# Sequence variants of a nanobody against a Kordia recombinase

The target was a recombinase from Kordia.

Target sequence: MITKKQHEKLKSILGYHYANDVLKILKTRGITNRKGTAYGKSMIRNVYNGLNENKKIEAAIFDLCAQKLKEKEEETNRRNKMLGIESNTDTLNQNN

Starting nanobody, numbered sequentially along the chain: QVQLQESGGGLVQAGGSLRLSCAASGRIPNFGTMGWYRQAPGKEREFVATISFLFPDNYADSVKGRFTISRDNAKNTVYLQMNSLKPEDTAVYYCAAAYSFGPGAGPLPPGKYDYWGQGTQVTVSS

Predicted complex (target, then binder):
Amino acid sequence: MITKKQHEKLKSILGYHYANDVLKILKTRGITNRKGTAYGKSMIRNVYNGLNENKKIEAAIFDLCAQKLKEKEEETNRRNKMLGIESNTDTLNQNN
Amino acid sequence: QVQLQESGGGLVQAGGSLRLSCAASGRIPNFGTMGWYRQAPGKEREFVATISFLFPDNYADSVKGRFTISRDNAKNTVYLQMNSLKPEDTAVYYCAAAYSFGPGAGPLPPGKYDYWGQGTQVTVSS
């Protein structure tokens, strides 16, 4: 079950508009409710808020968080490159 | 492309301390999991510690109470403070980073890490 501390950290990354993205991940994985249909958004929100336990939905929420963390890094790199702030990362990379 | 660079290894007497550093070219808050692993000659690479965005820090039983993982977001660096070192701690220490999370506070499967450092040698003499 998602703890209060975990929820605070997830909210800082995912905010309020996560349910559709979680449902897309679940669909890709073939994960359904007991009737064999998609979960409702209320179940996704209940799991996200730590009000219900569902390990498959929790894994999808965590994977969405990982995806958003990666996207933030890529966006930060694009902004820094556009603004000319890229030089410090080159000294750490040892690629050049 | 993110690169990881370990430093702080060296030779130390048993009972001594070392602090390993892992500098990342990417921002540390953007990784879900970072960790330290070690490999002694003739042995498999083994888990030492993880620091996670979502889960508590975790440690191998052999290092609990002696090693502390931490991070400094301003310096984009993860640390491993190693106290009360033993000859059995002698190994090459590797930093690893992933966008993903492990099951609970446990380590990730090896294939789930996105980046690995080159390693730094730690040698503990008796």

All structures and effects on binding were computed, and none was measured in the laboratory.

## 1. p.Phe53Leu/p.Ser100Ala

The double change p.Phe53Leu/p.Ser100Ala ranked worse than the starting design, which remained the template (the best design so far). In the binder's CDR2 loop, Phe53 had rested against target Lys9 and Ile13, with a backbone hydrogen bond to Lys9, while Ser100 in CDR3 grazed target Ala66. The variant could not be placed reliably. Leucine may have covered the helix less well than an aromatic ring, but the two changes were not separated.

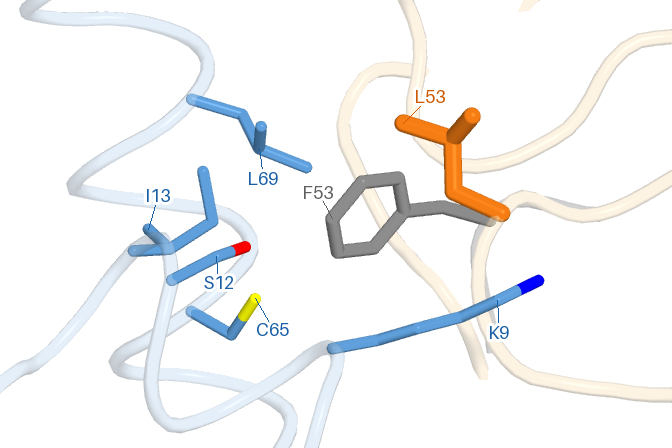
The p.Phe53Leu change overlaid on the template's pose, with the old side chain gray, the new one orange, and target Lys9, Ser12, Ile13, Cys65 and Leu69 blue. Here and below, any dashes link polar atoms that lie close in one sampled model; a bond that most other predictions lack is treated as absent in the text.

## 2. p.Gly32Ala

With p.Gly32Ala the modelled interface improved, and the variant became the template. The CDR1 glycine had brushed target Leu69, whereas alanine made no persistent contact. The binder shifted, however: its Arg27 formed a salt bridge with target Glu73, and its Phe31 settled against target Leu69 and Lys70. Alanine probably acted indirectly, perhaps by restricting the loop's backbone.

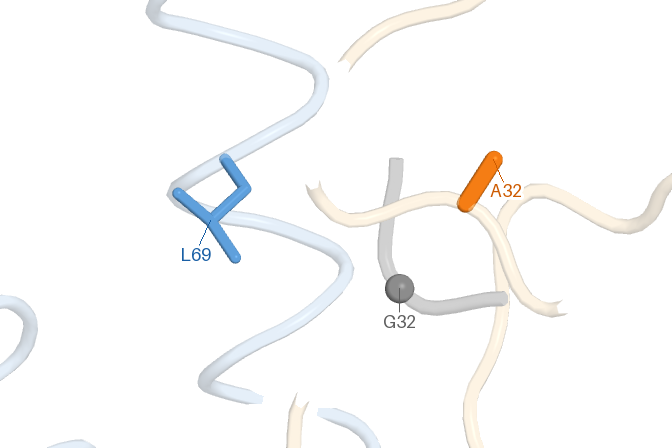
The p.Gly32Ala change beside target Leu69.

## 3. p.Tyr99Trp

The calculation strongly disfavored p.Tyr99Trp, and the template was kept. Tyr99 in CDR3 had lain against target Lys70, but the tryptophan variant had no dependable binding mode. The larger ring may not have fitted the loops as they were then arranged.

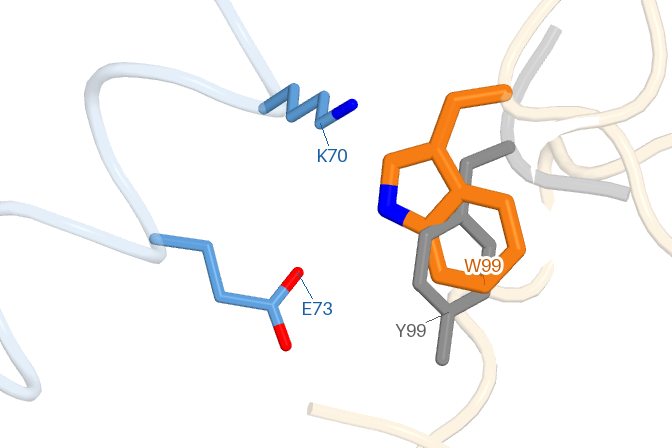
The p.Tyr99Trp change near target Lys70 and Glu73.

## 4. p.Phe53Leu/p.Ser100Ala/p.Pro103Ile/p.Gly104Tyr

The combination p.Phe53Leu/p.Ser100Ala/p.Pro103Ile/p.Gly104Tyr ranked far worse and was discarded. Binder Phe53 had engaged target Lys9 and Leu69. In CDR3, Ser100 had lightly touched target Ala66, Pro103 target Ala59 and Phe62, and Gly104 target Phe62. No credible complex emerged. Replacing proline and glycine could have reshaped CDR3, although no single change could be blamed.

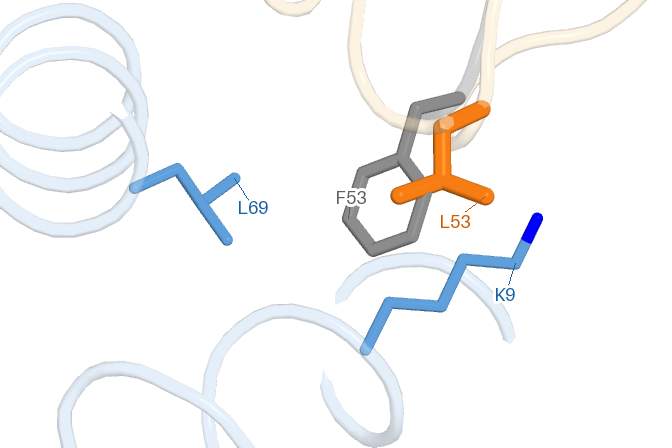
The p.Phe53Leu change superimposed on the template's pose, with target Lys9 and Leu69.

## 5. p.Gly102Ser

By the model, p.Gly102Ser made the nanobody far less likely to bind, so glycine stayed. This CDR3 residue had only skimmed target Phe62, too little contact to explain why the variant's placement became uncertain. The loop may have needed a backbone conformation that glycine adopts more readily.

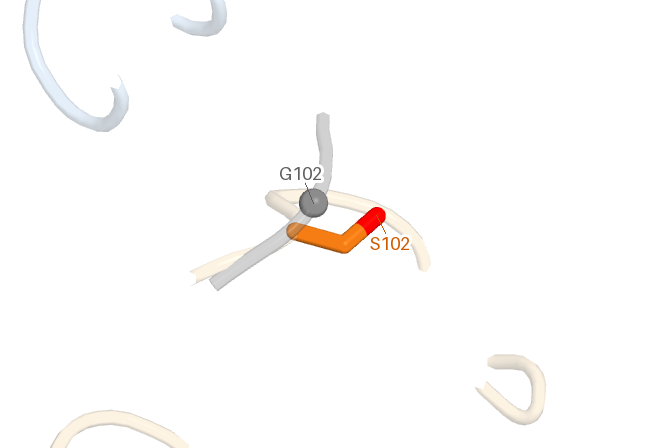
The p.Gly102Ser change, with no target residue near enough to be drawn.

## 6. p.Pro29Ser/p.Ala98Gly

The pair p.Pro29Ser/p.Ala98Gly ranked better and was carried forward. In CDR1, Pro29 had pressed against target Glu73, whereas Ser29 only grazed target Leu69. Position 98 in CDR3 made no lasting contact before or after.

As the binder moved, its Asn30 gained a hydrogen bond to target Glu73 and its Phe53 reached target Cys65, while its Arg27 salt bridge and Phe31 packing disappeared. Both changes allow more backbone freedom, which may have let the loops resettle.

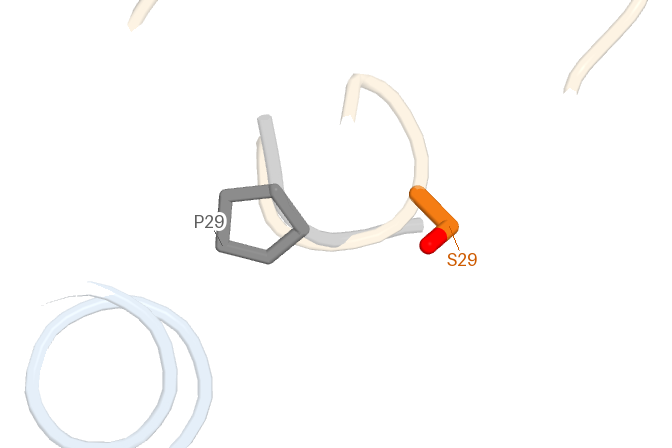
The p.Pro29Ser change, with the earlier binder laid onto the variant's pose and no target residue close enough to show.

## 7. p.Leu54Phe

The modelled interface deteriorated sharply with p.Leu54Phe, which was not retained. Leu54 in CDR2 had sat against target Leu10 and Phe62, and phenylalanine additionally reached target Gln6 and Cys65. In the altered pose, however, binder Phe53 left target Ile13 and Cys65, and binder Arg71 approached the likewise positive target Lys9. The extra bulk apparently cost its neighbor packing and introduced repulsion.

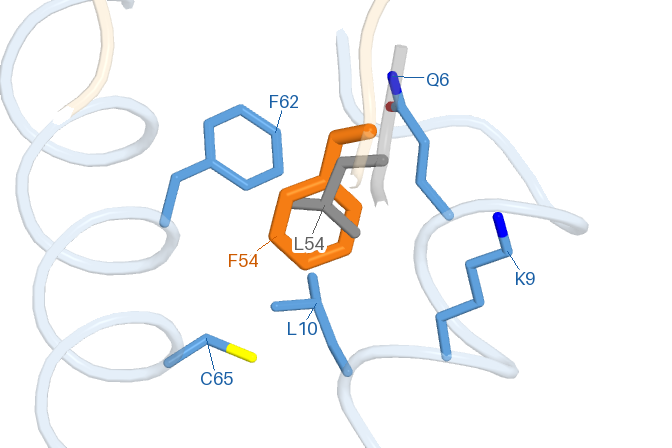
The p.Leu54Phe change among target Gln6, Lys9, Leu10, Phe62 and Cys65.

## 8. p.Tyr99Trp

Applied to the current template, p.Tyr99Trp was favored by the calculation and adopted. Tyrosine had contacted target Lys70 and Glu73. Tryptophan extended this packing to target Leu69, and binder Arg27 gained a backbone hydrogen bond to Glu73. The broad indole plausibly suited the leucine and the aliphatic parts of the charged side chains. Only p.Pro29Ser/p.Ala98Gly distinguished this background from that of trial 3, suggesting that one or both changes had helped accommodate the ring.

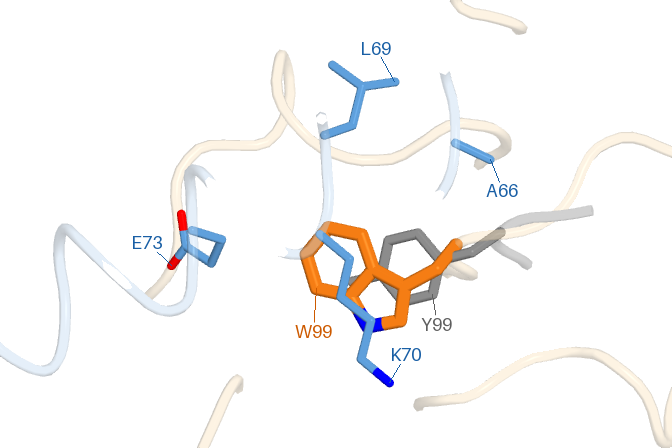
The p.Tyr99Trp change alongside target Ala66, Leu69, Lys70 and Glu73.

## 9. p.Ala32Gly

The reversion p.Ala32Gly ranked far worse, and alanine was kept. Binder Ala32 had lightly touched target Ala66 and Leu69; with glycine, the pose moved and only the touch on Leu69 remained. So large an effect from so little contact suggested, as in trial 2, that alanine supported the shape of CDR1.

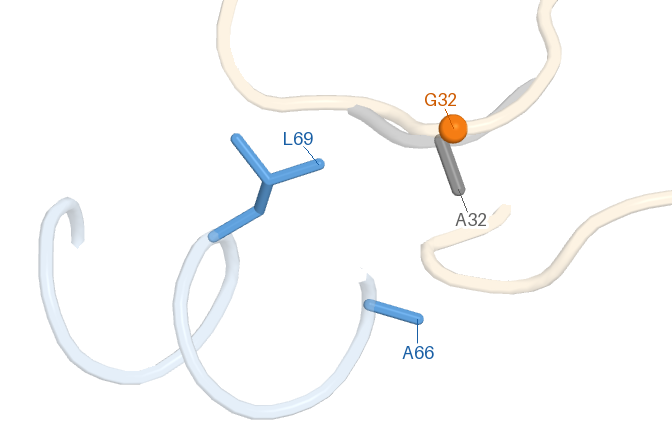
The p.Ala32Gly change beside target Ala66 and Leu69.

## 10. p.Trp99Glu

With p.Trp99Glu, binding became far less likely by the model, and the template stood. Binder Trp99 had covered target Leu69, Lys70 and Glu73, but the variant found no well-defined position. Glutamate offered much less nonpolar surface and may have been repelled by Glu73, despite the nearby lysine.

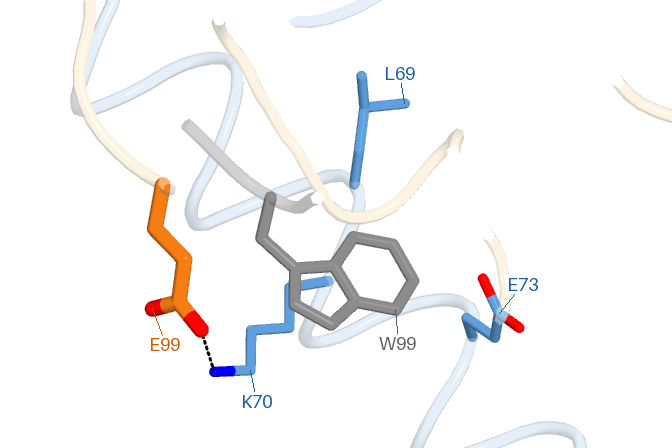
The p.Trp99Glu change near target Leu69, Lys70 and Glu73.

## 11. p.Trp99Asn

The change p.Trp99Asn ranked worse and was set aside. Asparagine still lay against target Lys70 but gave up the packing on Leu69 and Glu73, the latter now met by binder Phe31. The small amide presumably covered too little of the helix, while its neutrality may explain why it cost less than glutamate.

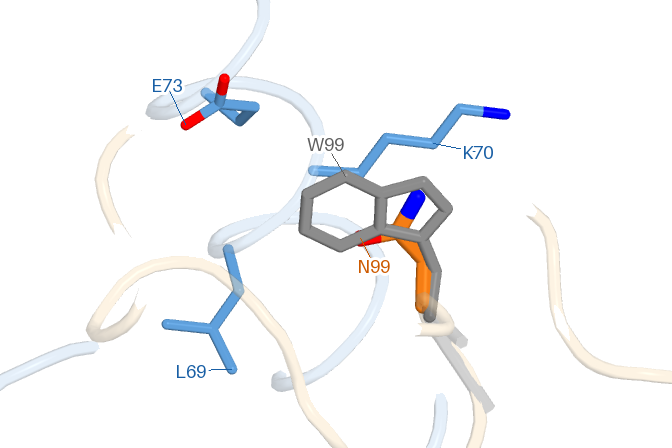
The p.Trp99Asn change with target Leu69, Lys70 and Glu73.

## 12. p.Asn30Ile

The calculation heavily disfavored p.Asn30Ile, leaving the template unchanged. Asn30 in CDR1 had rested on target Glu73 and hydrogen-bonded to it, and the variant yielded no trustworthy complex. An isoleucine side chain cannot donate a hydrogen bond, so it probably made a poor neighbor for the carboxylate.

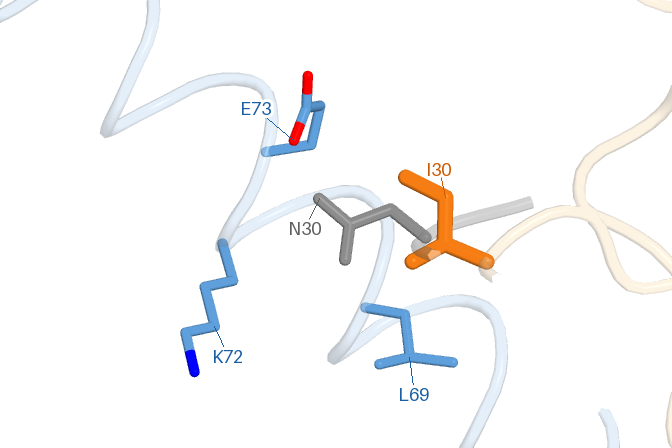
The p.Asn30Ile change near target Leu69, Lys72 and Glu73.

## 13. p.Gly26Arg/p.Arg27Gly/p.Ser29Met/p.Phe101Leu

Under p.Gly26Arg/p.Arg27Gly/p.Ser29Met/p.Phe101Leu the modelled interface improved, giving a new template. In CDR1, position 26 traded a light touch on target Glu73 for one on target Asn96. Position 27 lost its backbone hydrogen bond to Glu73, and position 29 its slight contact with target Leu69.

In CDR3, Leu101 kept phenylalanine's packing on target Phe62 and Ala66 and added Cys65. The pose shifted, and binder Leu54 reached target Gln6. Leucine may have fitted this nonpolar patch more closely, but its contribution was not isolated.

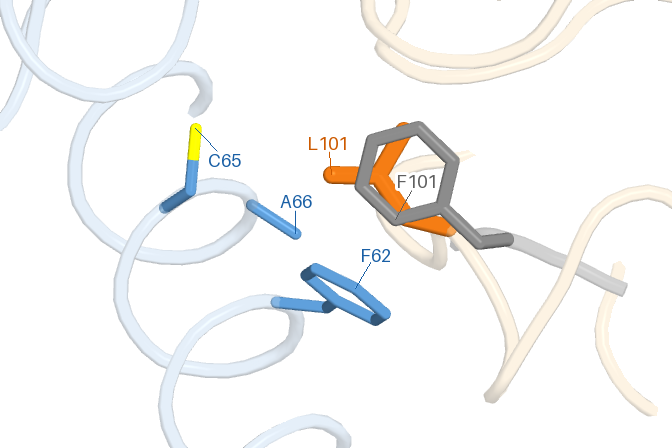
The p.Phe101Leu change with target Phe62, Cys65 and Ala66.

## 14. p.Ile28Ala

The ranking was essentially unchanged by p.Ile28Ala, and the template kept isoleucine. This CDR1 residue had brushed target Glu73 and Asn77, while alanine brushed only Glu73. The larger side chain seemed to contribute little at this edge of the site.

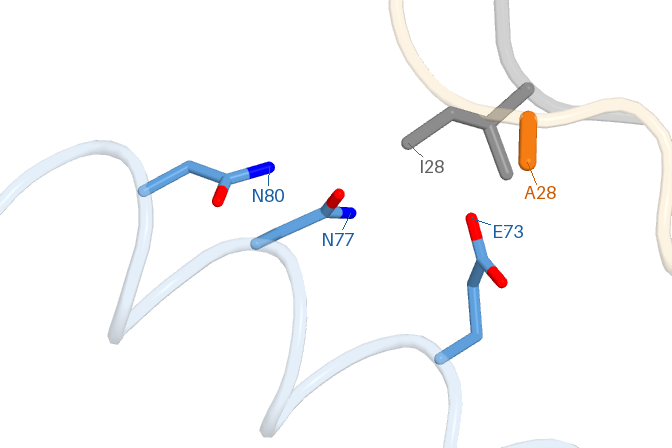
The p.Ile28Ala change near target Glu73, Asn77 and Asn80.

## 15. p.Ala32Tyr/p.Phe55Ser

The pair p.Ala32Tyr/p.Phe55Ser ranked far worse and was dropped. Binder Ala32 had just reached target Ala66 and Leu69, and Phe55 in CDR2 had leaned on target Phe62. The variant's binding mode was unresolved. Crowding by tyrosine, loss of aromatic packing with serine, or both could have been responsible.

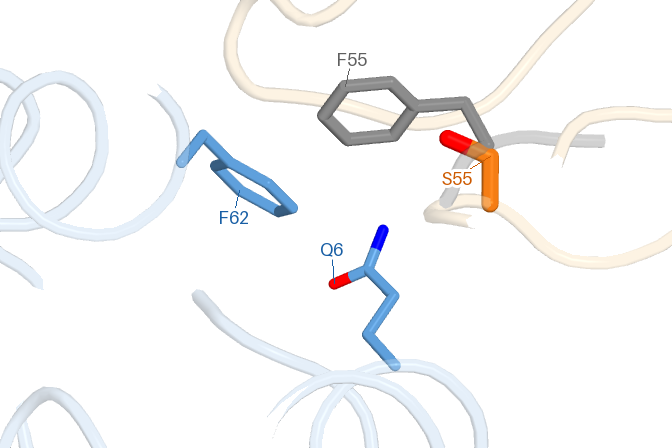
The p.Phe55Ser change beside target Gln6 and Phe62.

## 16. p.Trp99Tyr

The modelled interface deteriorated greatly with p.Trp99Tyr, so tryptophan remained. Tyrosine preserved the packing on target Leu69, Lys70 and Glu73 and added Ala66. The binder moved, its Gln3 forming a hydrogen bond to target Asn93 and its Arg26 a salt bridge with Glu73, while its Asn30 lost the hydrogen bond to Glu73. That loss may have mattered, although the contacts alone did not explain the size of the decline.

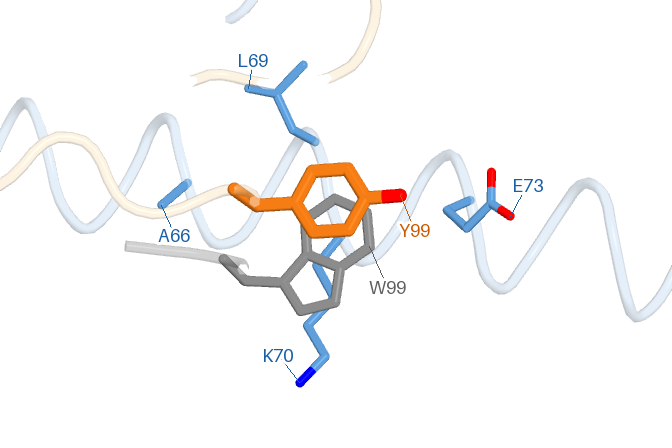
The p.Trp99Tyr change alongside target Ala66, Leu69, Lys70 and Glu73.

## The resulting design and the target's preferences

The best design was the template from trial 13, which ranked far better than the start and had a confidently predicted interface. It carried p.Gly26Arg/p.Arg27Gly/p.Pro29Met/p.Gly32Ala/p.Ala98Gly/p.Tyr99Trp/p.Phe101Leu.

Final sequence: QVQLQESGGGLVQAGGSLRLSCAASRGIMNFATMGWYRQAPGKEREFVATISFLFPDNYADSVKGRFTISRDNAKNTVYLQMNSLKPEDTAVYYCAAGWSLGPGAGPLPPGKYDYWGQGTQVTVSS

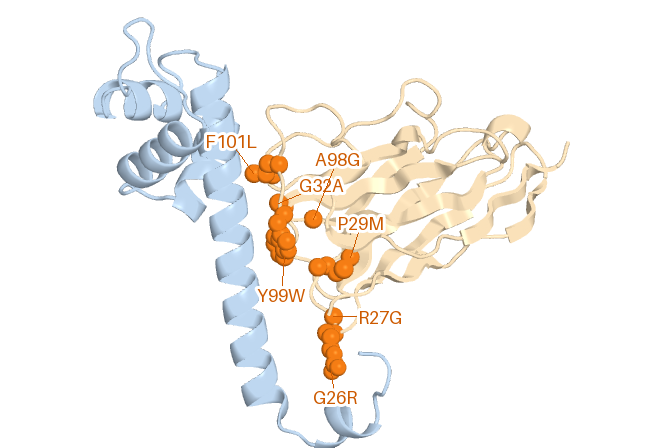
The whole final complex, with the target pale blue, the binder pale orange and side chains differing from the start as orange spheres.

The predictions favored a largely nonpolar binder surface laid across the target's helices. In CDR2, aromatic Phe53 covered target Lys9, Ile13, Cys65 and Leu69, aliphatic Leu54 met target Gln6, Leu10 and Phe62, and aromatic Phe55 also met Phe62. In CDR3, hydrophobic Leu101 lay on target Phe62, Cys65 and Ala66. The broad ring of Trp99 spanned target Leu69, Lys70 and Glu73, but was preferred only after binder positions 29 and 98 had changed. In CDR1, the calculation favored a hydrogen-bonding asparagine at 30, facing target Glu73, and a small alanine at 32.

The binder residues to avoid, by the model, were isoleucine at 30, glycine at 32, the bulkier phenylalanine at 54, acidic or small polar side chains at 99, and serine in place of Gly102. Replacing Phe53 or Phe55 was also disfavored, though each was tested only in combination with other changes.